Researcher: This site asks a binder to cover exposed hydrophobic side chains while accommodating the acidic and basic residues beside them. The target is a RelE/ParE family toxin of a type II toxin-antitoxin system, from the DPANN group, and the binder is a nanobody.

Target: MVYAVFATENLKKELSKLSQQTQTKITKIFLQLKENPYVGDSLKYKFFREKRIKEKRLYYLIYENLSAVLVVAIGGKKTQQKTINHIIYYLSEYKKYMENLFKK

Starting nanobody: QVQLVESGGGLVQVGGSLRLSCVVSGSVSSFIWMGWYRQAPGKRREMVADILNNVPLYYAGSVKGRFTISRDNAKKTSYLQMNNVKPEDTGVYYCRLEYSGSYWGQGTQVTVSS

Structure prediction before any mutation:
Amino acid sequence: MVYAVFATENLKKELSKLSQQTQTKITKIFLQLKENPYVGDSLKYKFFREKRIKEKRLYYLIYENLSAVLVVAIGGKKTQQKTINHIIYYLSEYKKYMENLFKK
Amino acid sequence: QVQLVESGGGLVQVGGSLRLSCVVSGSVSSFIWMGWYRQAPGKRREMVADILNNVPLYYAGSVKGRFTISRDNAKKTSYLQMNNVKPEDTGVYYCRLEYSGSYWGQGTQVTVSS
Repeated sequence: MVYAVFATENLKKELSKLSQQTQTKITKIFLQLKENPYVGDSLKYKFFREKRIKEKRLYYLIYENLSAVLVVAIGGKKTQQKTINHIIYYLSEYKKYMENLFKK
Repeated sequence: QVQLVESGGGLVQVGGSLRLSCVVSGSVSSFIWMGWYRQAPGKRREMVADILNNVPLYYAGSVKGRFTISRDNAKKTSYLQMNNVKPEDTGVYYCRLEYSGSYWGQGTQVTVSS
């Protein structure tokens, strides 16, 4: 029902440098993802989604077996395809990271 | 310059409660990423709880339902309320702030005794 929402360490650093106004919008999106991570637009995979914030996009992965979401990147429209390709390339590493966070 | 000071640690009996505080000094925005981590002797530092602005985002499975992260923006303070503590909660507790870089406190010791 309620999902845990994580962000990668690099993304946290990027988000902390953004304007206060943008950070407020990002906070609202994280709240939405906690309740329903499927609110974003599906990309190549059902578990791989994006959520728009003005000219920027937040990219995230849904781990249904963990009831969790990992937010992995933020970027503009011009870099969208490059960002998508990068995330897909590192899917197994993101999965390892999430499994380690939930390690008993 | 940004500095973090934890307080509220100490000795607590199994099943008891303790409230940790982390005061942030320096210029910070109202939107900040804060977390609480802990490290037991001989173990890696682990994330206990994470909060973005006033929204708790994460609790470790071992503390879920027992610990609550919160913050008071006016006081620039984050809190970790620890209820029903267990021996495995023993360790040094660190607060972390993500604000144009990562900042850590020096830590506060929590010791759970039977």

Modeller: All structures and outcomes here are computed, so real binding may differ. Numbering runs sequentially along each chain, with no antibody scheme. Every mutation is made in the nanobody and compared with the parent, the best design so far.

Researcher: Would L52P, in CDR2, be expected to tighten or loosen the grip?

Modeller: Loosen it. Leu52 rests against the target's Phe30, and with proline the model finds no reliable docking arrangement. Proline probably both shortens the hydrophobic reach and strains the backbone.

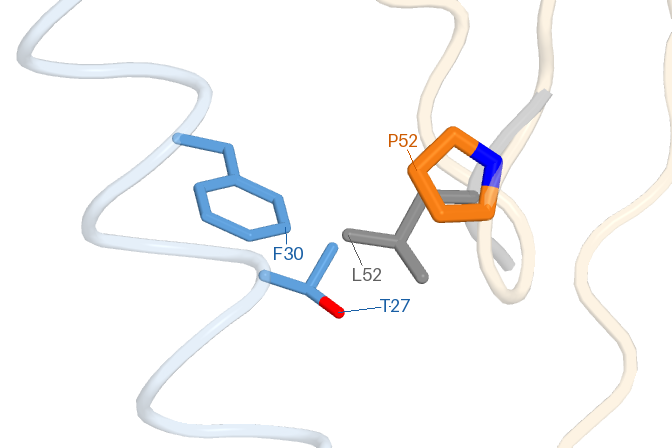
L52P near the target's Thr27 and Phe30, with the old side chain gray, the new one orange and target residues blue. Only one of the repeated predictions is pictured each time, with dashes for its possible hydrogen bonds; some don't hold up in repeat predictions, and the text doesn't count them.

Researcher: Does F31S, in CDR1, leave predicted affinity intact?

Modeller: Yes, it is about the same. Phe31 lies against the target's Gln23, while serine makes no lasting contact. The ring seems to contribute little in this parent.

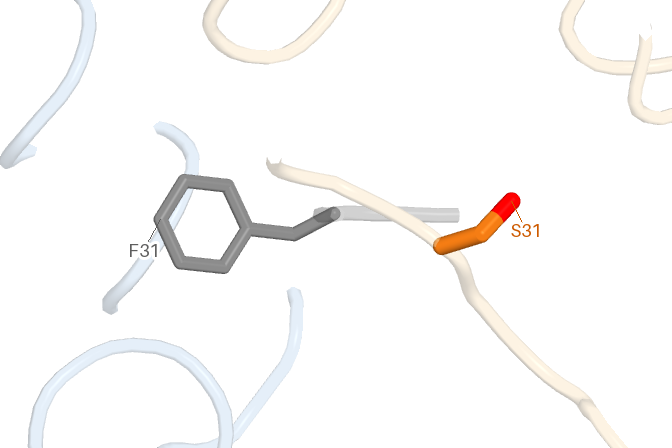
F31S, with the old binder laid onto the new pose and no target residue close enough to draw.

Researcher: Which way does S102W, in CDR3, move predicted binding?

Modeller: Neither way. Ser102 grazes the target's Lys13, and tryptophan finds no stable contact. A large ring presumably needs a surface to bury against.

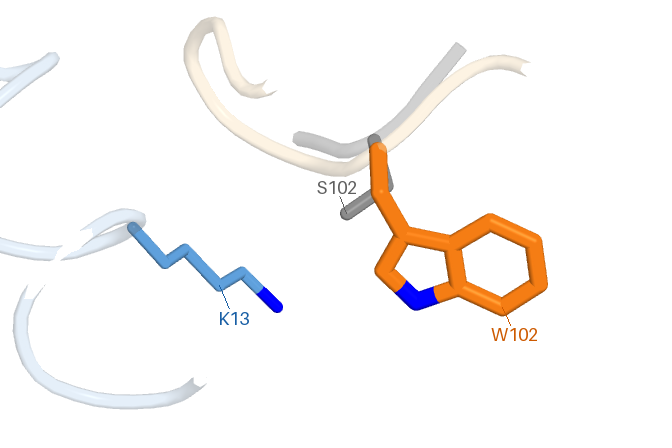
S102W near the target's Lys13.

Researcher: Is the F31Q variant predicted to hold on more tightly?

Modeller: Seemingly not; its grip stays similar. Glutamine loses the contact with the target's Gln23 and, despite its hydrogen-bonding amide, gains no steady partner.

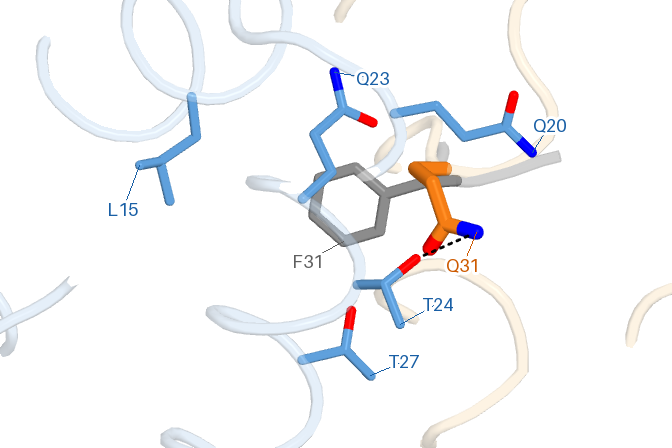
F31Q among the target's Leu15, Gln20, Gln23, Thr24 and Thr27.

Researcher: Would the model class L57Y, in CDR2, as affinity-enhancing, affinity-reducing or neutral?

Modeller: Affinity-reducing. Leu57 forms a backbone-to-backbone hydrogen bond with the target's Val5, on a strand, and nestles against Val5 and Phe30. With tyrosine, no dependable pose emerges. The ring may be too bulky to let the backbones pair.

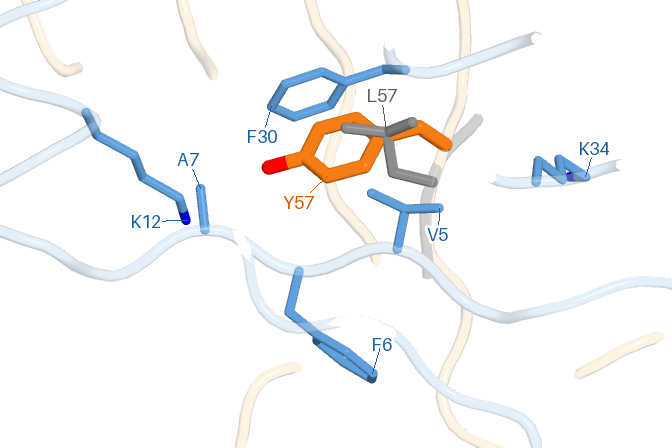
L57Y among the target's Val5, Phe6, Ala7, Lys12, Phe30 and Lys34.

Researcher: Should E98S, in CDR3, tighten or loosen the modelled grip?

Modeller: Tighten it, by a large margin. Glu98 lies against the target's Lys12, but also puts its negative charge near the target's Glu9. Serine hydrogen-bonds to Glu9 instead, so a likely repulsion becomes an attraction. This variant becomes the parent.

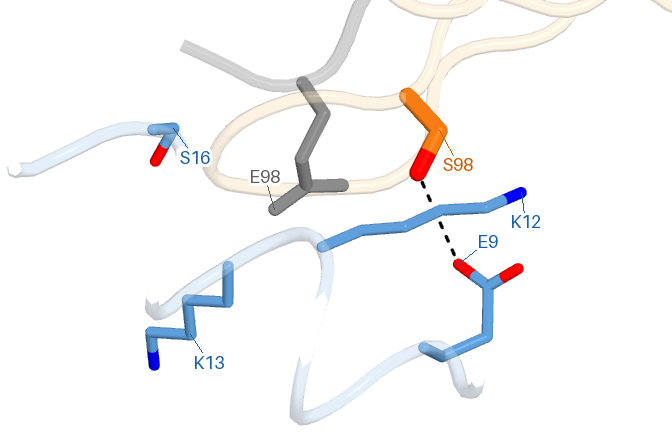
E98S beside the target's Glu9, Lys12, Lys13 and Ser16.

Researcher: Does predicted affinity survive Y99S, next door?

Modeller: It actually increases. Tyr99 makes a backbone hydrogen bond to the target's Ser16, whereas serine only brushes Lys12, Lys13 and Ser16. However, the binder's Arg96 is no longer close to the target's Lys12, and separating those positive charges may help. The mutation is carried forward alongside E98S.

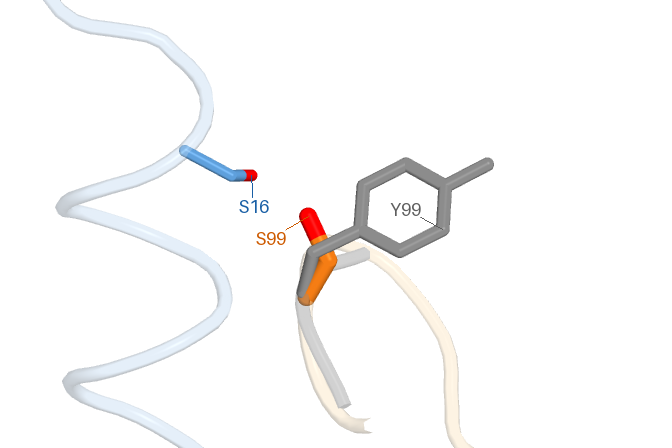
Y99S near the target's Ser16.

Researcher: What direction does predicted binding take with S100G, also in CDR3?

Modeller: Sharply downward. Ser100 lightly touches the target's Lys13 and Ser16, and glycine gains a backbone hydrogen bond to Ser16. That does not explain the loss, though glycine's flexibility may make the loop costlier to order.

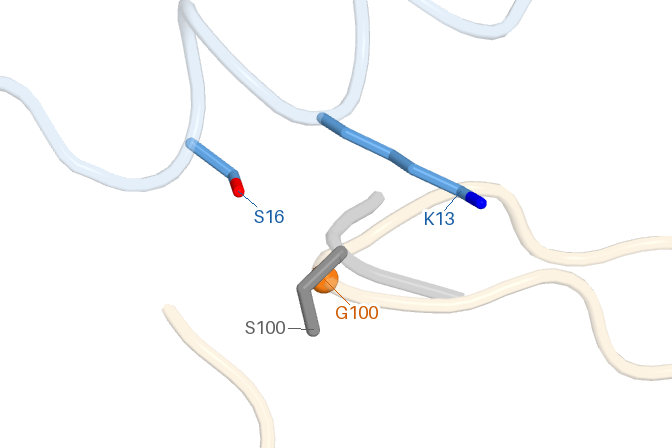
S100G beside the target's Lys13 and Ser16.

Researcher: Does the L52I variant hold on more tightly in the model?

Modeller: Seemingly not; its grip loosens greatly. Isoleucine still meets the target's Phe30, and the binder's Asp50 gains a salt bridge to Lys12, but the binder's Val55 loses the target's Leu31. Branching closer to the backbone may shift CDR2. Together with the proline result, this suggests that leucine's shape matters.

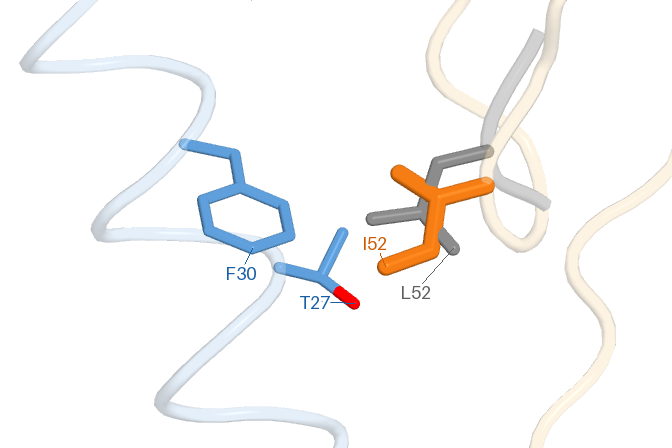
L52I near the target's Thr27 and Phe30.

Researcher: How would you classify the predicted effect of W33Y, in CDR1?

Modeller: Strongly affinity-reducing. Trp33 lies against the target's Lys12, Leu15 and Phe30. Tyrosine keeps Lys12 and Phe30 but trades Leu15 for Ala7, while the binder's Leu52 picks up Thr27. The smaller, more polar ring probably covers this hydrophobic patch less well.

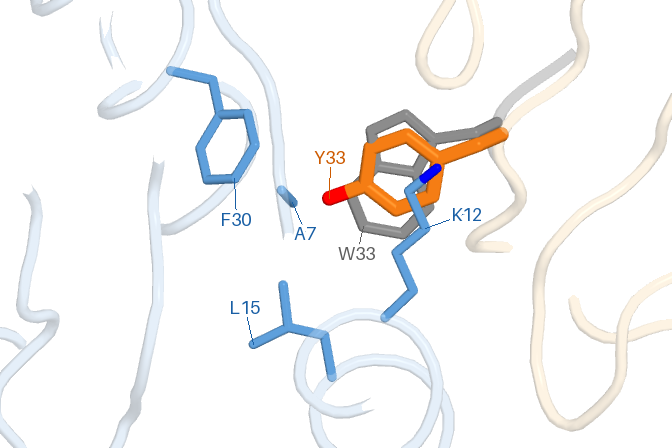
W33Y among the target's Ala7, Lys12, Leu15 and Phe30.

Researcher: Would S100Q tighten or loosen the computed grip?

Modeller: Neither, likely. Glutamine keeps serine's glancing contacts with the target's Lys13 and Ser16 and adds an equally faint one with Lys17. A longer polar side chain appears to fit without adding much.

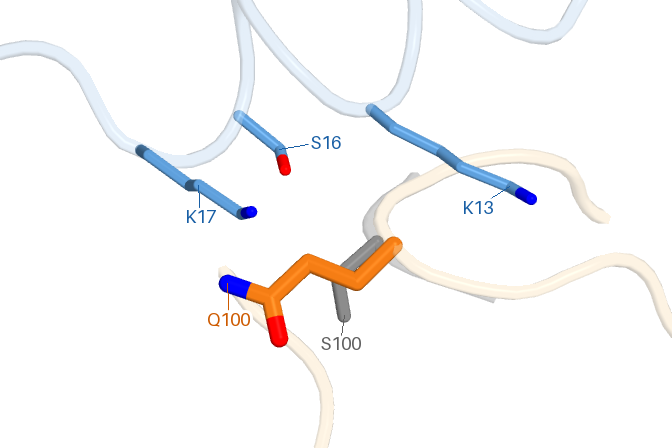
S100Q near the target's Lys13, Ser16 and Lys17.

Researcher: Is affinity expected to stay intact with S99P?

Modeller: Yes, it stays much the same. Proline turns light contacts with the target's Lys12 and Lys13 into closer packing, and the binder's Ser98 gains a hydrogen bond to Lys12. These bring no clear benefit, so the parent keeps Ser99.

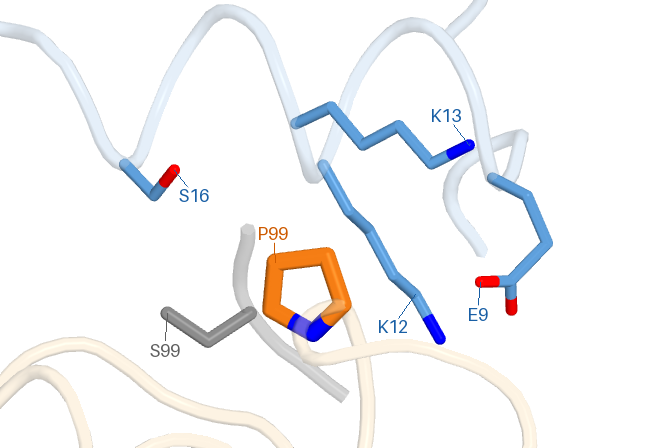
S99P beside the target's Glu9, Lys12, Lys13 and Ser16.

Researcher: For S102G, which way does modelled binding go?

Modeller: Steeply downward. In this parent Ser102 only skims the target's Glu9, and glycine makes no steady contact. So small a change hardly accounts for the drop. Since tryptophan was tolerated in the starting design, added backbone freedom is a plausible cause.

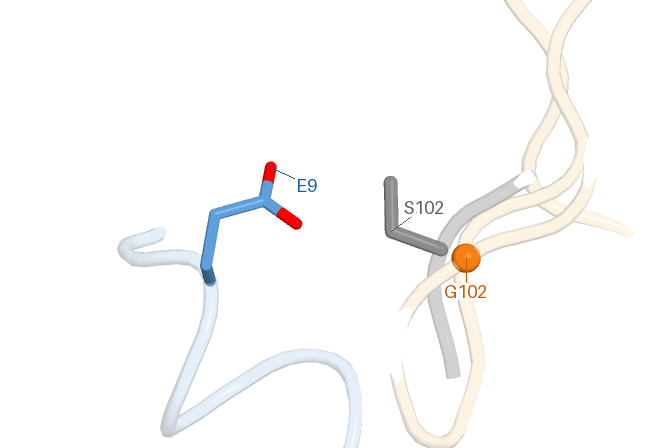
S102G near the target's Glu9.

Researcher: Is Y58I, in CDR2, expected to hold the target more tightly?

Modeller: Seemingly not; its grip is far looser. Tyr58 spans the target's Ala4, Phe6 and Phe102, while isoleucine reaches only Val5 and Phe6. The binder's Asp50 gains a salt bridge to Lys12, but that apparently cannot replace a broad ring lying against two phenylalanines.

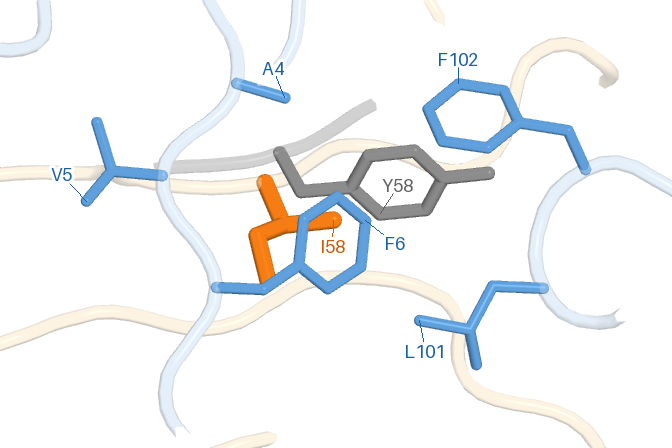
Y58I among the target's Ala4, Val5, Phe6, Leu101 and Phe102.

Researcher: Is S30V, in CDR1, predicted to be enhancing, reducing or neutral?

Modeller: Affinity-reducing. A faint contact with the target's Gln20 gives way to a faint one with Gln23. That says little about the cause, though valine may be poorly suited to this polar rim.

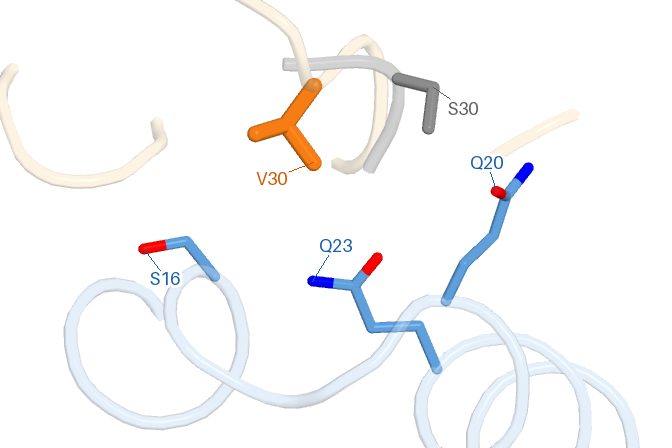
S30V near the target's Ser16, Gln20 and Gln23.

Researcher: Would I32V, also in CDR1, tighten or loosen the predicted grip?

Modeller: Tighten it. Neither residue touches the target steadily, so the effect is probably indirect, with the smaller side chain letting the loops settle differently. The binder's Ser100 gains a backbone hydrogen bond to the target's Ser16, although Arg96 again approaches the like-charged Lys12. This variant becomes the parent.

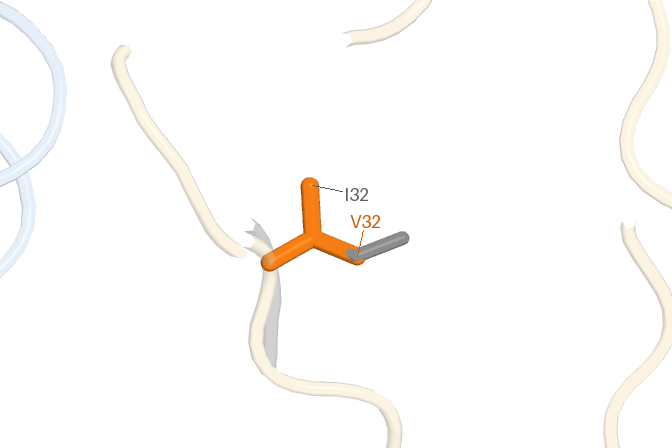
I32V, with no target residue close enough to draw.

Researcher: Does F31I preserve predicted affinity?

Modeller: Yes, with little change. Phe31 now lies against the target's Leu15, Gln23 and Ile26, and isoleucine does the same. The binder's Ser30 and Leu52 gain contacts with the target's Gln20 and Thr27, respectively, and Arg96 moves away from Lys12. However, the binder's Asn53 and Ser100 lose their hydrogen bonds to Thr27 and Ser16. These shifts may cancel, and Phe31 stays.

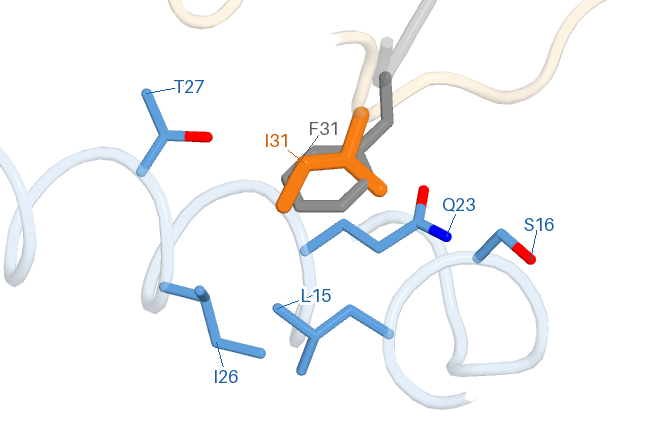
F31I among the target's Leu15, Ser16, Gln23, Ile26 and Thr27.

Researcher: Which design comes out best overall?

Modeller: The one carrying I32V, E98S and Y99S. Its interface is confidently modelled, and it is predicted to bind far better than the start.

Final nanobody: QVQLVESGGGLVQVGGSLRLSCVVSGSVSSFVWMGWYRQAPGKRREMVADILNNVPLYYAGSVKGRFTISRDNAKKTSYLQMNNVKPEDTGVYYCRLSSSGSYWGQGTQVTVSS

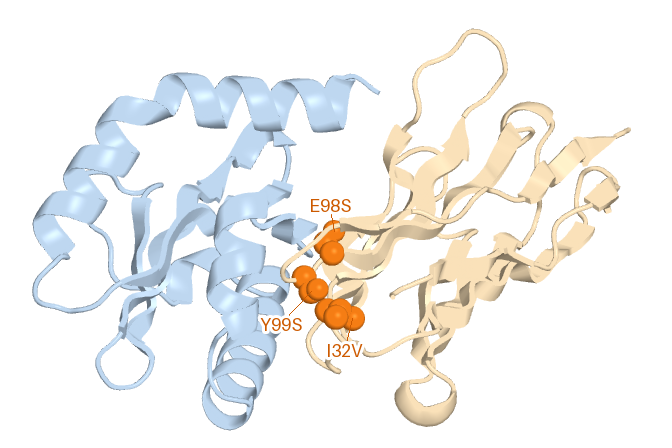
The final complex, with the target pale blue, the binder pale orange and side chains that differ from the start as orange spheres.

Researcher: What does this target want from a binder?

Modeller: The predictions favor closely fitted hydrophobic side chains: the binder's Trp33, Leu52 and Leu57 around the target's Phe30, and the aromatic Tyr58 against Phe6 and Phe102. The binder's Met47 and Val55 extend that cover to Phe6 and Leu31. Backbone hydrogen bonds run from the binder's Leu57 to Val5, Pro56 to Lys34 and Ser100 to Ser16, while its Asn53 bonds to Thr27.

Near the target's Glu9, they favor keeping the salt bridge from the binder's Arg96, with a small, neutral polar residue at 98. Binder position 99 suits serine or proline, 32 prefers valine to isoleucine, and 31 is permissive.

They disfavor an acid at 98, glycine at 100 or 102, valine at 30, smaller side chains at 33 or 58, and reshaping the leucines at 52 or 57. An added salt bridge or hydrogen bond is not enough by itself, since several variants gain one and still lose predicted affinity.